The target is a cysteine-rich repeat protein from Pseudomonadota, or possibly one domain of it. Its sequence is: MTRFLFAVVPLVLLTSAASAQQQGRDACSRDASRFCRAHLSEGDQVVLACLKEHRSRLSKACQQTLADHGQ

The site is a mostly helical surface, and the binder is a 122-residue nanobody that starts as: QVQLQESGGGLVQAGGSLRLSCAASGNIGSFIAMGWYRQAPGKERELVAGIDYLGGIKYADSVKGRFTISRDNAKNTVYLQMNSLKPEDTAVYYCAVYVVRFLLRELLTRYWGQGTQVTVSS

The predicted pose of the binder on its target:
């Protein structure tokens, strides 16, 4: 009896990793809009400095995203 | 990579209207903000209008009451309705998107379109 097992597990794992990265991007985008709105038309370093200044108020996902990129 | 396709520029008489569109494609994910900048000859590029992730909108003082920014999230498209155009609005208009990216030296990245010319004749 031949069983057709598709590689569902690898696809689920890839989906989970992609979702976590997207969660971090979404969280930091929301936090920048929330805490750094006045700076969004300014340079990237100004916005990054603003996020770091407000670190304790950022969502945990955004805090982790900053840490993951050496910030 | 992010691709921006601008459209809607052209030549128009003072008092007229134009509607600019910018469709973003590629691996965008979420954006911090989308919007329009302009650069007239001999001048620095300046923000015209922007809309952020939470829907906050900002206009340059010179266009308030005449220009309206909007977006369609389903299409990743931002629009600029420009009414009551003046010769001083003559410039190249650039779409910009501002995103969180996984780049070693730059976590935040702004992408620019190639620009569309708006010319307002008196």
């Amino acid at each position: 009896m031949t069983r057709f097992l598709f590689a569902v597990v690898p696809l689920v794992l890839l989906t989970s990793a992609a979702s976590a990265q997207q969660q971090g991007r979404d969280a930091c985008s929301r936090d920048a809009s929330r805490f750094c709105r006045a700076h969004l038309s300014e340079g990237d370093q100004v916005v990054l400095a603003c996020l770091k200044e407000h670190r304790s108020r950022l969502s945990k996902a955004c805090q982790q995203t900053l840490a993951d990129h050496g910030q | 990579q992010v691709q921006l396709q601008e459209s809607g520029g052209g030549l128009v008489q003072a008092g007229g209207s134009l509607r600019l569109s910018c469709a973003a494609s590629g691996n965008i994910g979420s954006f911090i903000a989308m919007g329009w900048y302009r650069q007239a000859p001999g001048k620095e590029r300046e923000l015209v209008a922007g809309i952020d992730y939470l829907g906050g909108i900002k206009y340059a003082d010179s266009v308030k009451g005449r220009f309206t920014i909007s977006r369609d999230n389903a299409k990743n498209t931002v629009y600029l309705q420009m009414n009551s155009l003046k010769p001083e609005d003559t410039a190249v208009y650039y779409c910009a998107v501002y995103v969180v990216r996984f780049l070693l030296r730059e976590l935040l990245t702004r992408y620019w379109g190639q620009g569309t010319q708006v010319t307002v004749s008196s």

Residues are numbered sequentially along each chain, not by an antibody scheme. The site takes in target residues between Gln22 and Leu51, including a loop from Ser41 to Gly43, along with Thr65, Leu66 and His69.

All structures and outcomes here are computed, not measured. Each round tests one replacement in the template, the best nanobody so far, and only improvements are carried forward.

Round 1 tries Tyr98Glu in CDR3, which sharply reduces predicted binding relative to the template. The tyrosine hydrogen-bonds to target Asp44 and rests against it and Val47, while the variant cannot be placed reliably. Glutamate probably brings repulsion from Asp44 and offers little to the nonpolar valine.

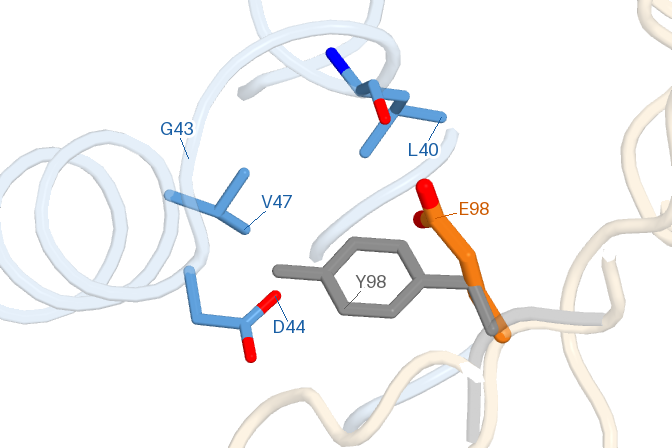
Tyr98Glu laid onto the earlier design's pose, with the old side chain gray, the new one orange, and target Leu40, Gly43, Asp44 and Val47 blue. Each close-up shows one of several predicted models, with close polar atoms joined by dashes; the text follows the consensus of the predictions, so the two can differ.

Were the nanobody to take on Leu54Gln in CDR2, the expected result would be a large loss of binding. Leucine lies against target Arg30, Ser33 and Arg34, and glutamine yields no trustworthy structure. Arginines have hydrocarbon stems, which may prefer a compact nonpolar neighbor to an amide.

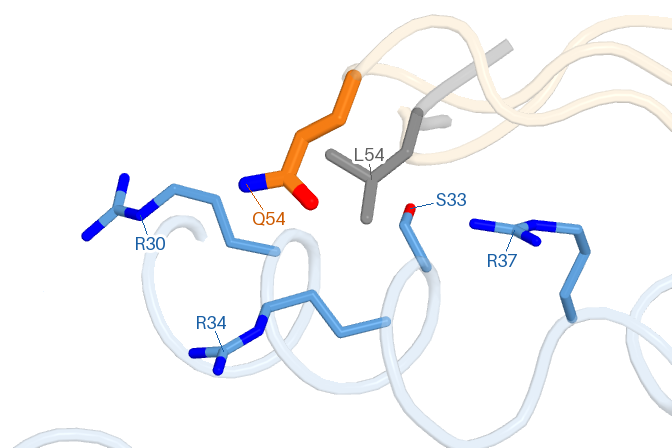
Leu54Gln beside target Arg30, Ser33, Arg34 and Arg37.

Next comes Ser30Ile in CDR1, which is predicted to underperform the template. Serine hydrogen-bonds to target Gln22 and Asp26 and touches Arg25. The variant's position is uncertain, but a bulkier side chain with no hydroxyl seems a poor match for this polar patch.

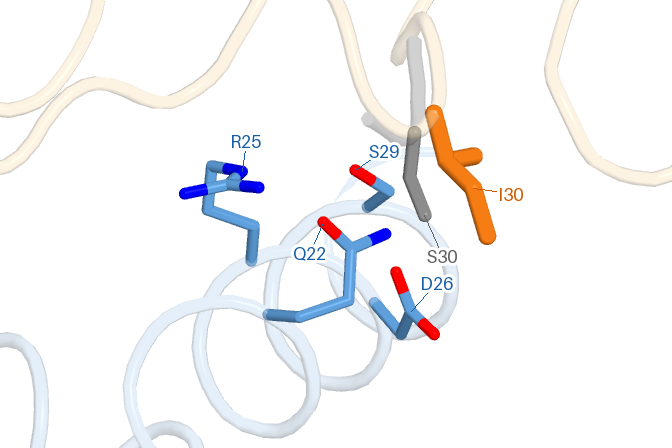
Ser30Ile beside target Gln22, Arg25, Asp26 and Ser29.

If Leu54Phe goes ahead, the template remains the better predicted binder. No dependable model shows how the ring would meet leucine's partners, target Arg30, Ser33 and Arg34. The penalty is smaller than with glutamine, suggesting that nonpolar character helps but shape matters too.

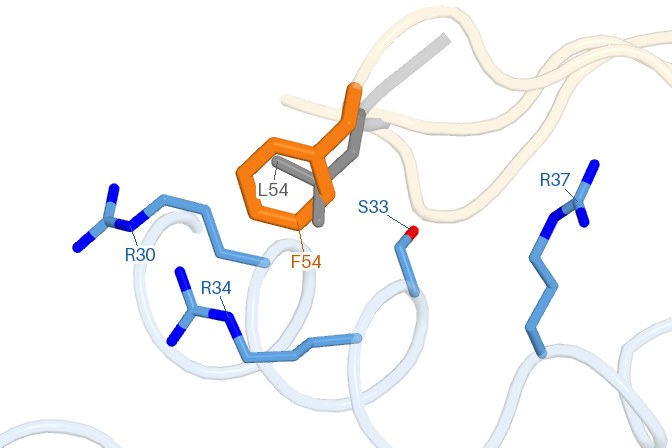
Leu54Phe beside target Arg30, Ser33, Arg34 and Arg37.

For Thr109Lys in CDR3, the computed effect is favorable, and the variant becomes the template. Both side chains only graze target Asp44. A positive charge might suit that neighborhood, but the contacts do not explain the gain.

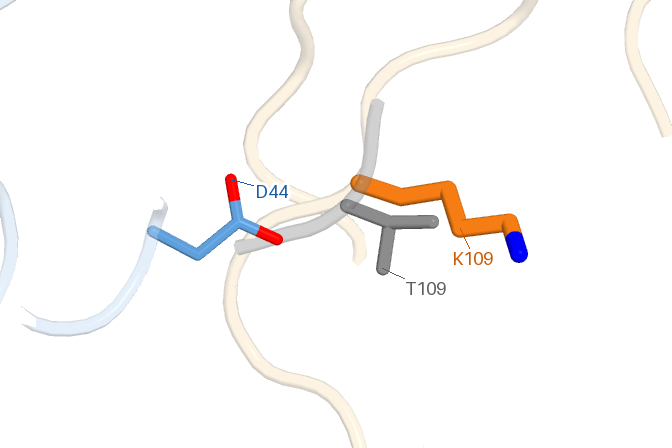
Thr109Lys near target Asp44.

Round 6 tries Tyr98Leu, which improves predicted binding and joins the template. Leucine gives up tyrosine's hydrogen bond and packing with target Asp44 but stays against Val47. Elsewhere, nanobody Ala33 meets target Leu40, and nanobody Ser30 and Tyr37 gain hydrogen bonds to target Ser29 and the Ser41 backbone, respectively. Nanobody Val100 loses touch with target Cys28. The smaller nonpolar side chain may let the surrounding surfaces settle together.

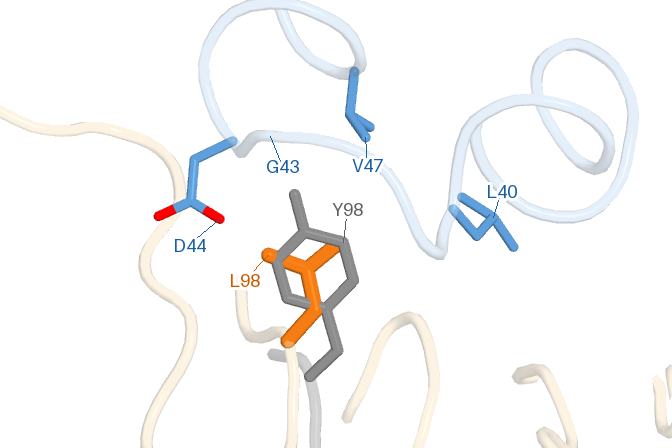
Tyr98Leu beside target Leu40, Gly43, Asp44 and Val47.

Adding Gly29Asp in CDR1 would leave expected binding about the same, so glycine stays. Either residue merely brushes target Gln22 and Arg25, and the aspartate forms no salt bridge with the arginine.

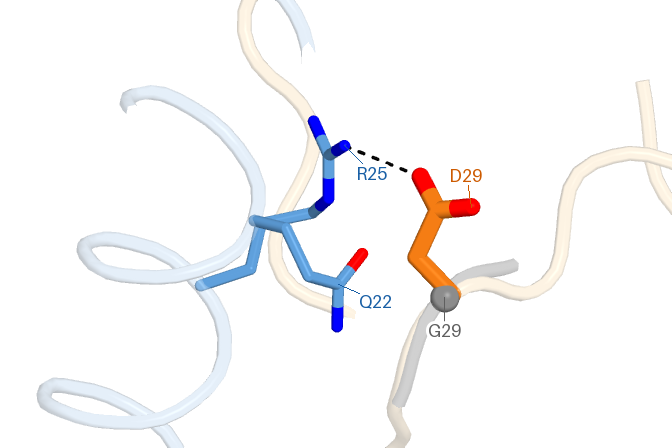
Gly29Asp near target Gln22 and Arg25.

The nanobody carrying Lys109His roughly matches the template in predicted binding, and lysine is kept. Histidine, too, has only marginal contact with target Asp44. Since it is usually uncharged, the tie argues against charge alone explaining lysine's advantage over threonine.

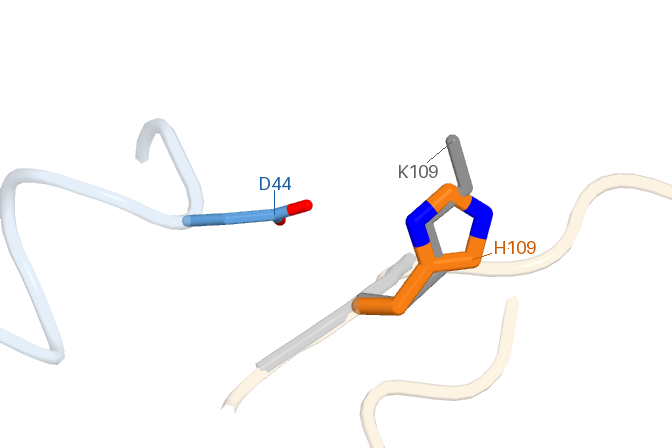
Lys109His near target Asp44.

If Val100Glu is made in CDR3, the template is expected to be the better binder. Valine leans on target Arg25 alone. Glutamate reaches along target Arg25 through Cys28 and hydrogen-bonds to the backbone of Ala27, Cys28 and Ser29, plus the Ser29 side chain. Meanwhile, nanobody Ile32 parts from target Ala32. Stripping water from a charged group may cost more than these new bonds repay.

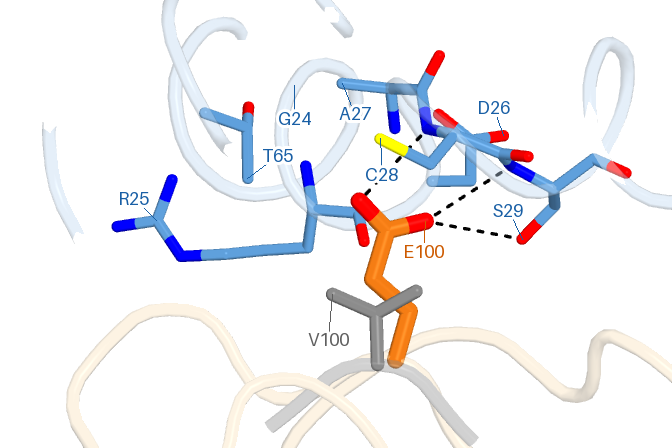
Val100Glu beside target Gly24 through Ser29, and Thr65.

For Leu107Lys in CDR3, the modelled effect on binding is unfavorable. Leucine sits against target Leu66 and His69, whereas lysine shifts to Leu48 and Gln71. A plausible cost is bringing a charge up to a largely nonpolar patch.

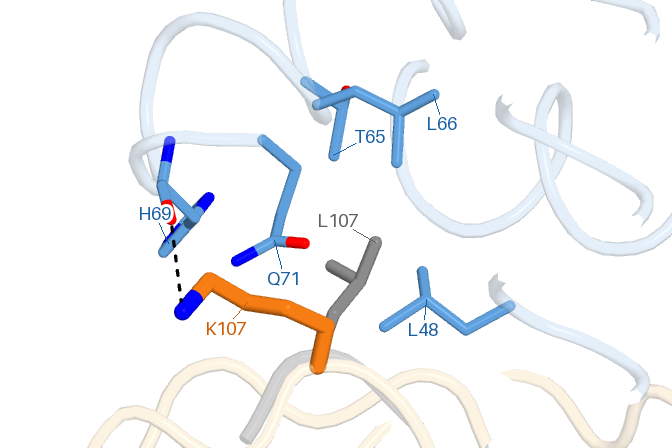
Leu107Lys among target Leu48, Thr65, Leu66, His69 and Gln71.

Round 11 tries Leu107Ser, which does essentially nothing to predicted binding, so leucine stays. Serine loses the packing with target Leu66 and His69 and only skims Leu48, His69 and Gln71. That packing therefore looks dispensable, and lysine's penalty probably comes from what lysine adds.

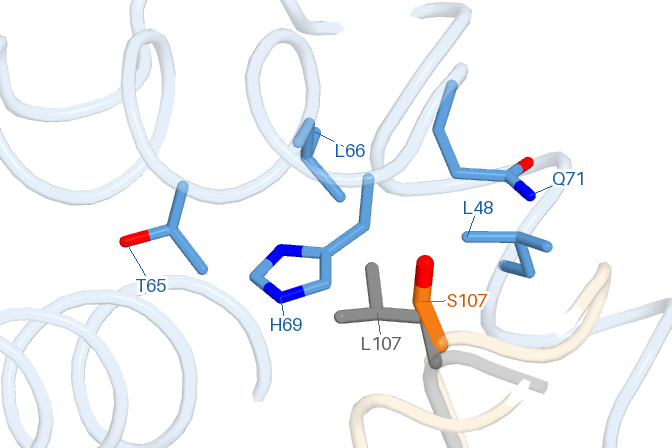
Leu107Ser among target Leu48, Thr65, Leu66, His69 and Gln71.

Were the nanobody to take on Tyr53Met in CDR2, predicted binding would fall. Tyrosine covers target Asp26, Ser29 and Arg30, and its backbone hydrogen-bonds to Ser33. Methionine keeps only the Ser29 and Arg30 contacts, and nanobody Ser30 loses its bond to target Ser29. A flexible chain may support this region less well than a broad ring.

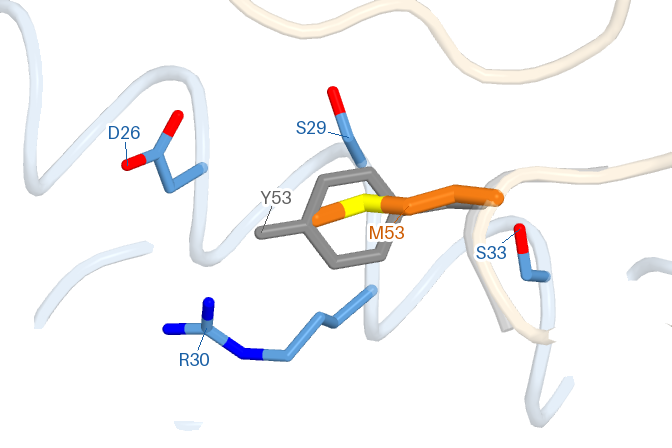
Tyr53Met beside target Asp26, Ser29, Arg30 and Ser33.

Next comes Tyr53Leu, which also underperforms the template in computed binding. Leucine keeps the backbone bond to target Ser33 and the contacts with Ser29 and Arg30, but misses Asp26. Nanobody Val100 regains target Cys28, while nanobody Leu54 loses target Arg30 and nanobody Ser30 again loses its bond to target Ser29. The losses shared with methionine suggest that tyrosine's reach matters.

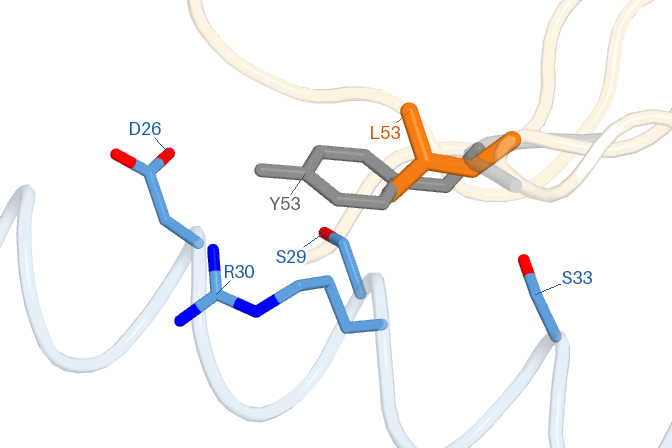
Tyr53Leu beside target Asp26, Ser29, Arg30 and Ser33.

If Asp52Pro goes ahead in CDR2, the template is predicted to bind far better. Aspartate forms a salt bridge with target Arg37 and touches Ser33 and Leu40. Proline, which gives no reliable complex, removes the charge and may also distort the loop.

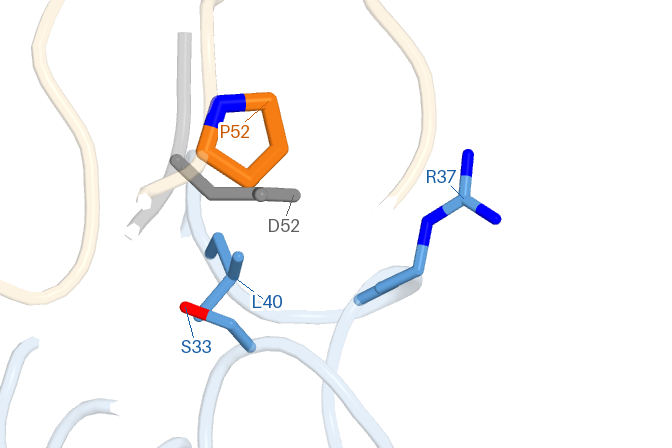
Asp52Pro beside target Ser33, Arg37 and Leu40.

For Asp52Leu, the computed effect is strongly unfavorable, again with no convincing placement. Leucine is close to aspartate in shape and lacks proline's backbone constraint, but cannot pair with target Arg37. The missing salt bridge is the likeliest common cause.

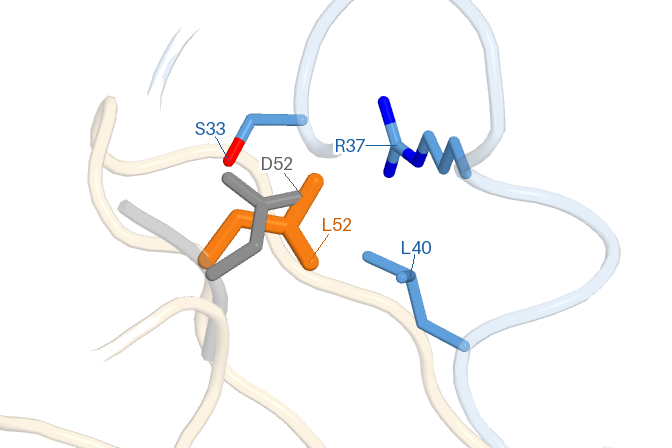
Asp52Leu beside target Ser33, Arg37 and Leu40.

Round 16 tries Phe31Ile in CDR1, which greatly improves predicted binding and enters the template. Neither side chain does more than graze target Ser29. The backbone of nanobody Gly29 gains a hydrogen bond to target Gln22, while nanobody Phe102 leaves target Arg25. The loop may sit better, but these small shifts do not account for so large a gain.

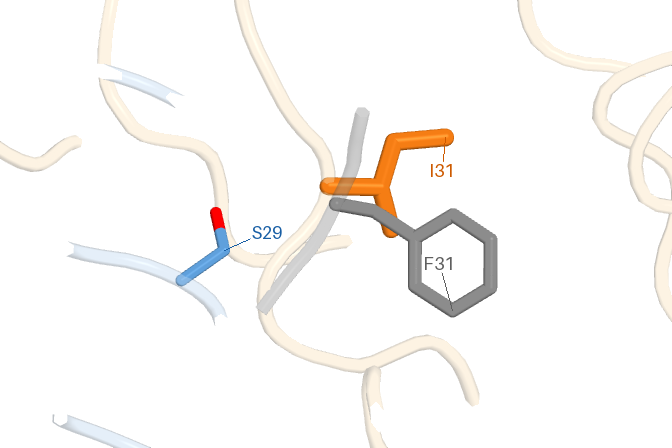
Phe31Ile near target Ser29.

Adding Leu104Arg in CDR3 would bring no real change in expected binding, so leucine stays. Both residues are scarcely within reach of target His69. The backbone of nanobody Phe102 picks up a hydrogen bond to target Arg25, with no apparent benefit.

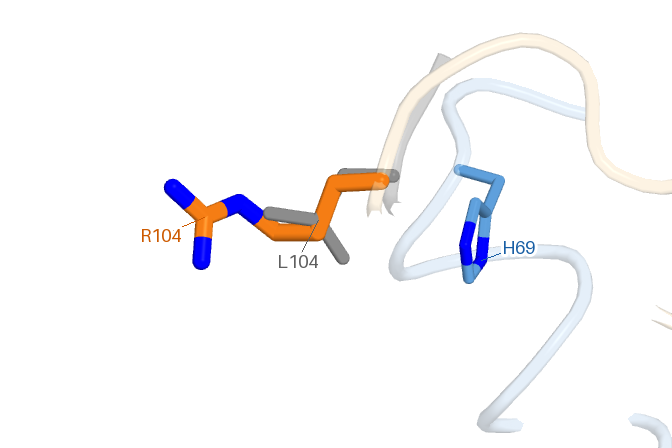
Leu104Arg near target His69.

The best design in the series carries Phe31Ile, Tyr98Leu and Thr109Lys. Its interface is modelled with confidence, and it is predicted to bind far better than the starting nanobody. Its sequence is: QVQLQESGGGLVQAGGSLRLSCAASGNIGSIIAMGWYRQAPGKERELVAGIDYLGGIKYADSVKGRFTISRDNAKNTVYLQMNSLKPEDTAVYYCAVLVVRFLLRELLKRYWGQGTQVTVSS

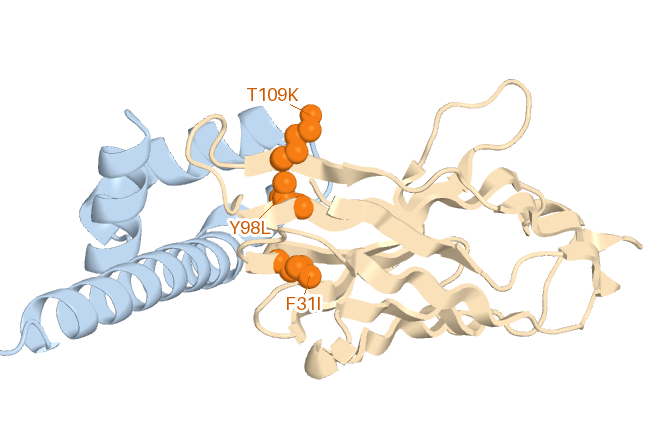
The final complex, with the target pale blue, the nanobody pale orange, and side chains that differ from the start as orange spheres.

For this target, the predictions favor a binder anchored by CDR2. That means Asp52 to pair with target Arg37, the broad ring of Tyr53 over target Ser29 and Arg30, and a compact, nonpolar Leu54 against target Arg30 and Arg34. In CDR1 they favor a small hydrogen-bonding Ser30 beside target Asp26, and in CDR3 a moderately sized nonpolar residue at 98, with leucine against target Val47.

Positions with little direct contact also count. On the nanobody, isoleucine ranks far above phenylalanine at 31, and lysine or histidine is preferred to threonine at 109. Positions 29, 104 and 107 tolerate aspartate, arginine and serine, respectively.

The predictions argue against removing the nanobody's charge at 52, trading the ring at 53 for methionine or leucine, or putting a polar or aromatic side chain at 54. They also disfavor nonpolar bulk at 30, glutamate at 98 or 100, and lysine at 107, even where the new residue offers extra hydrogen bonds.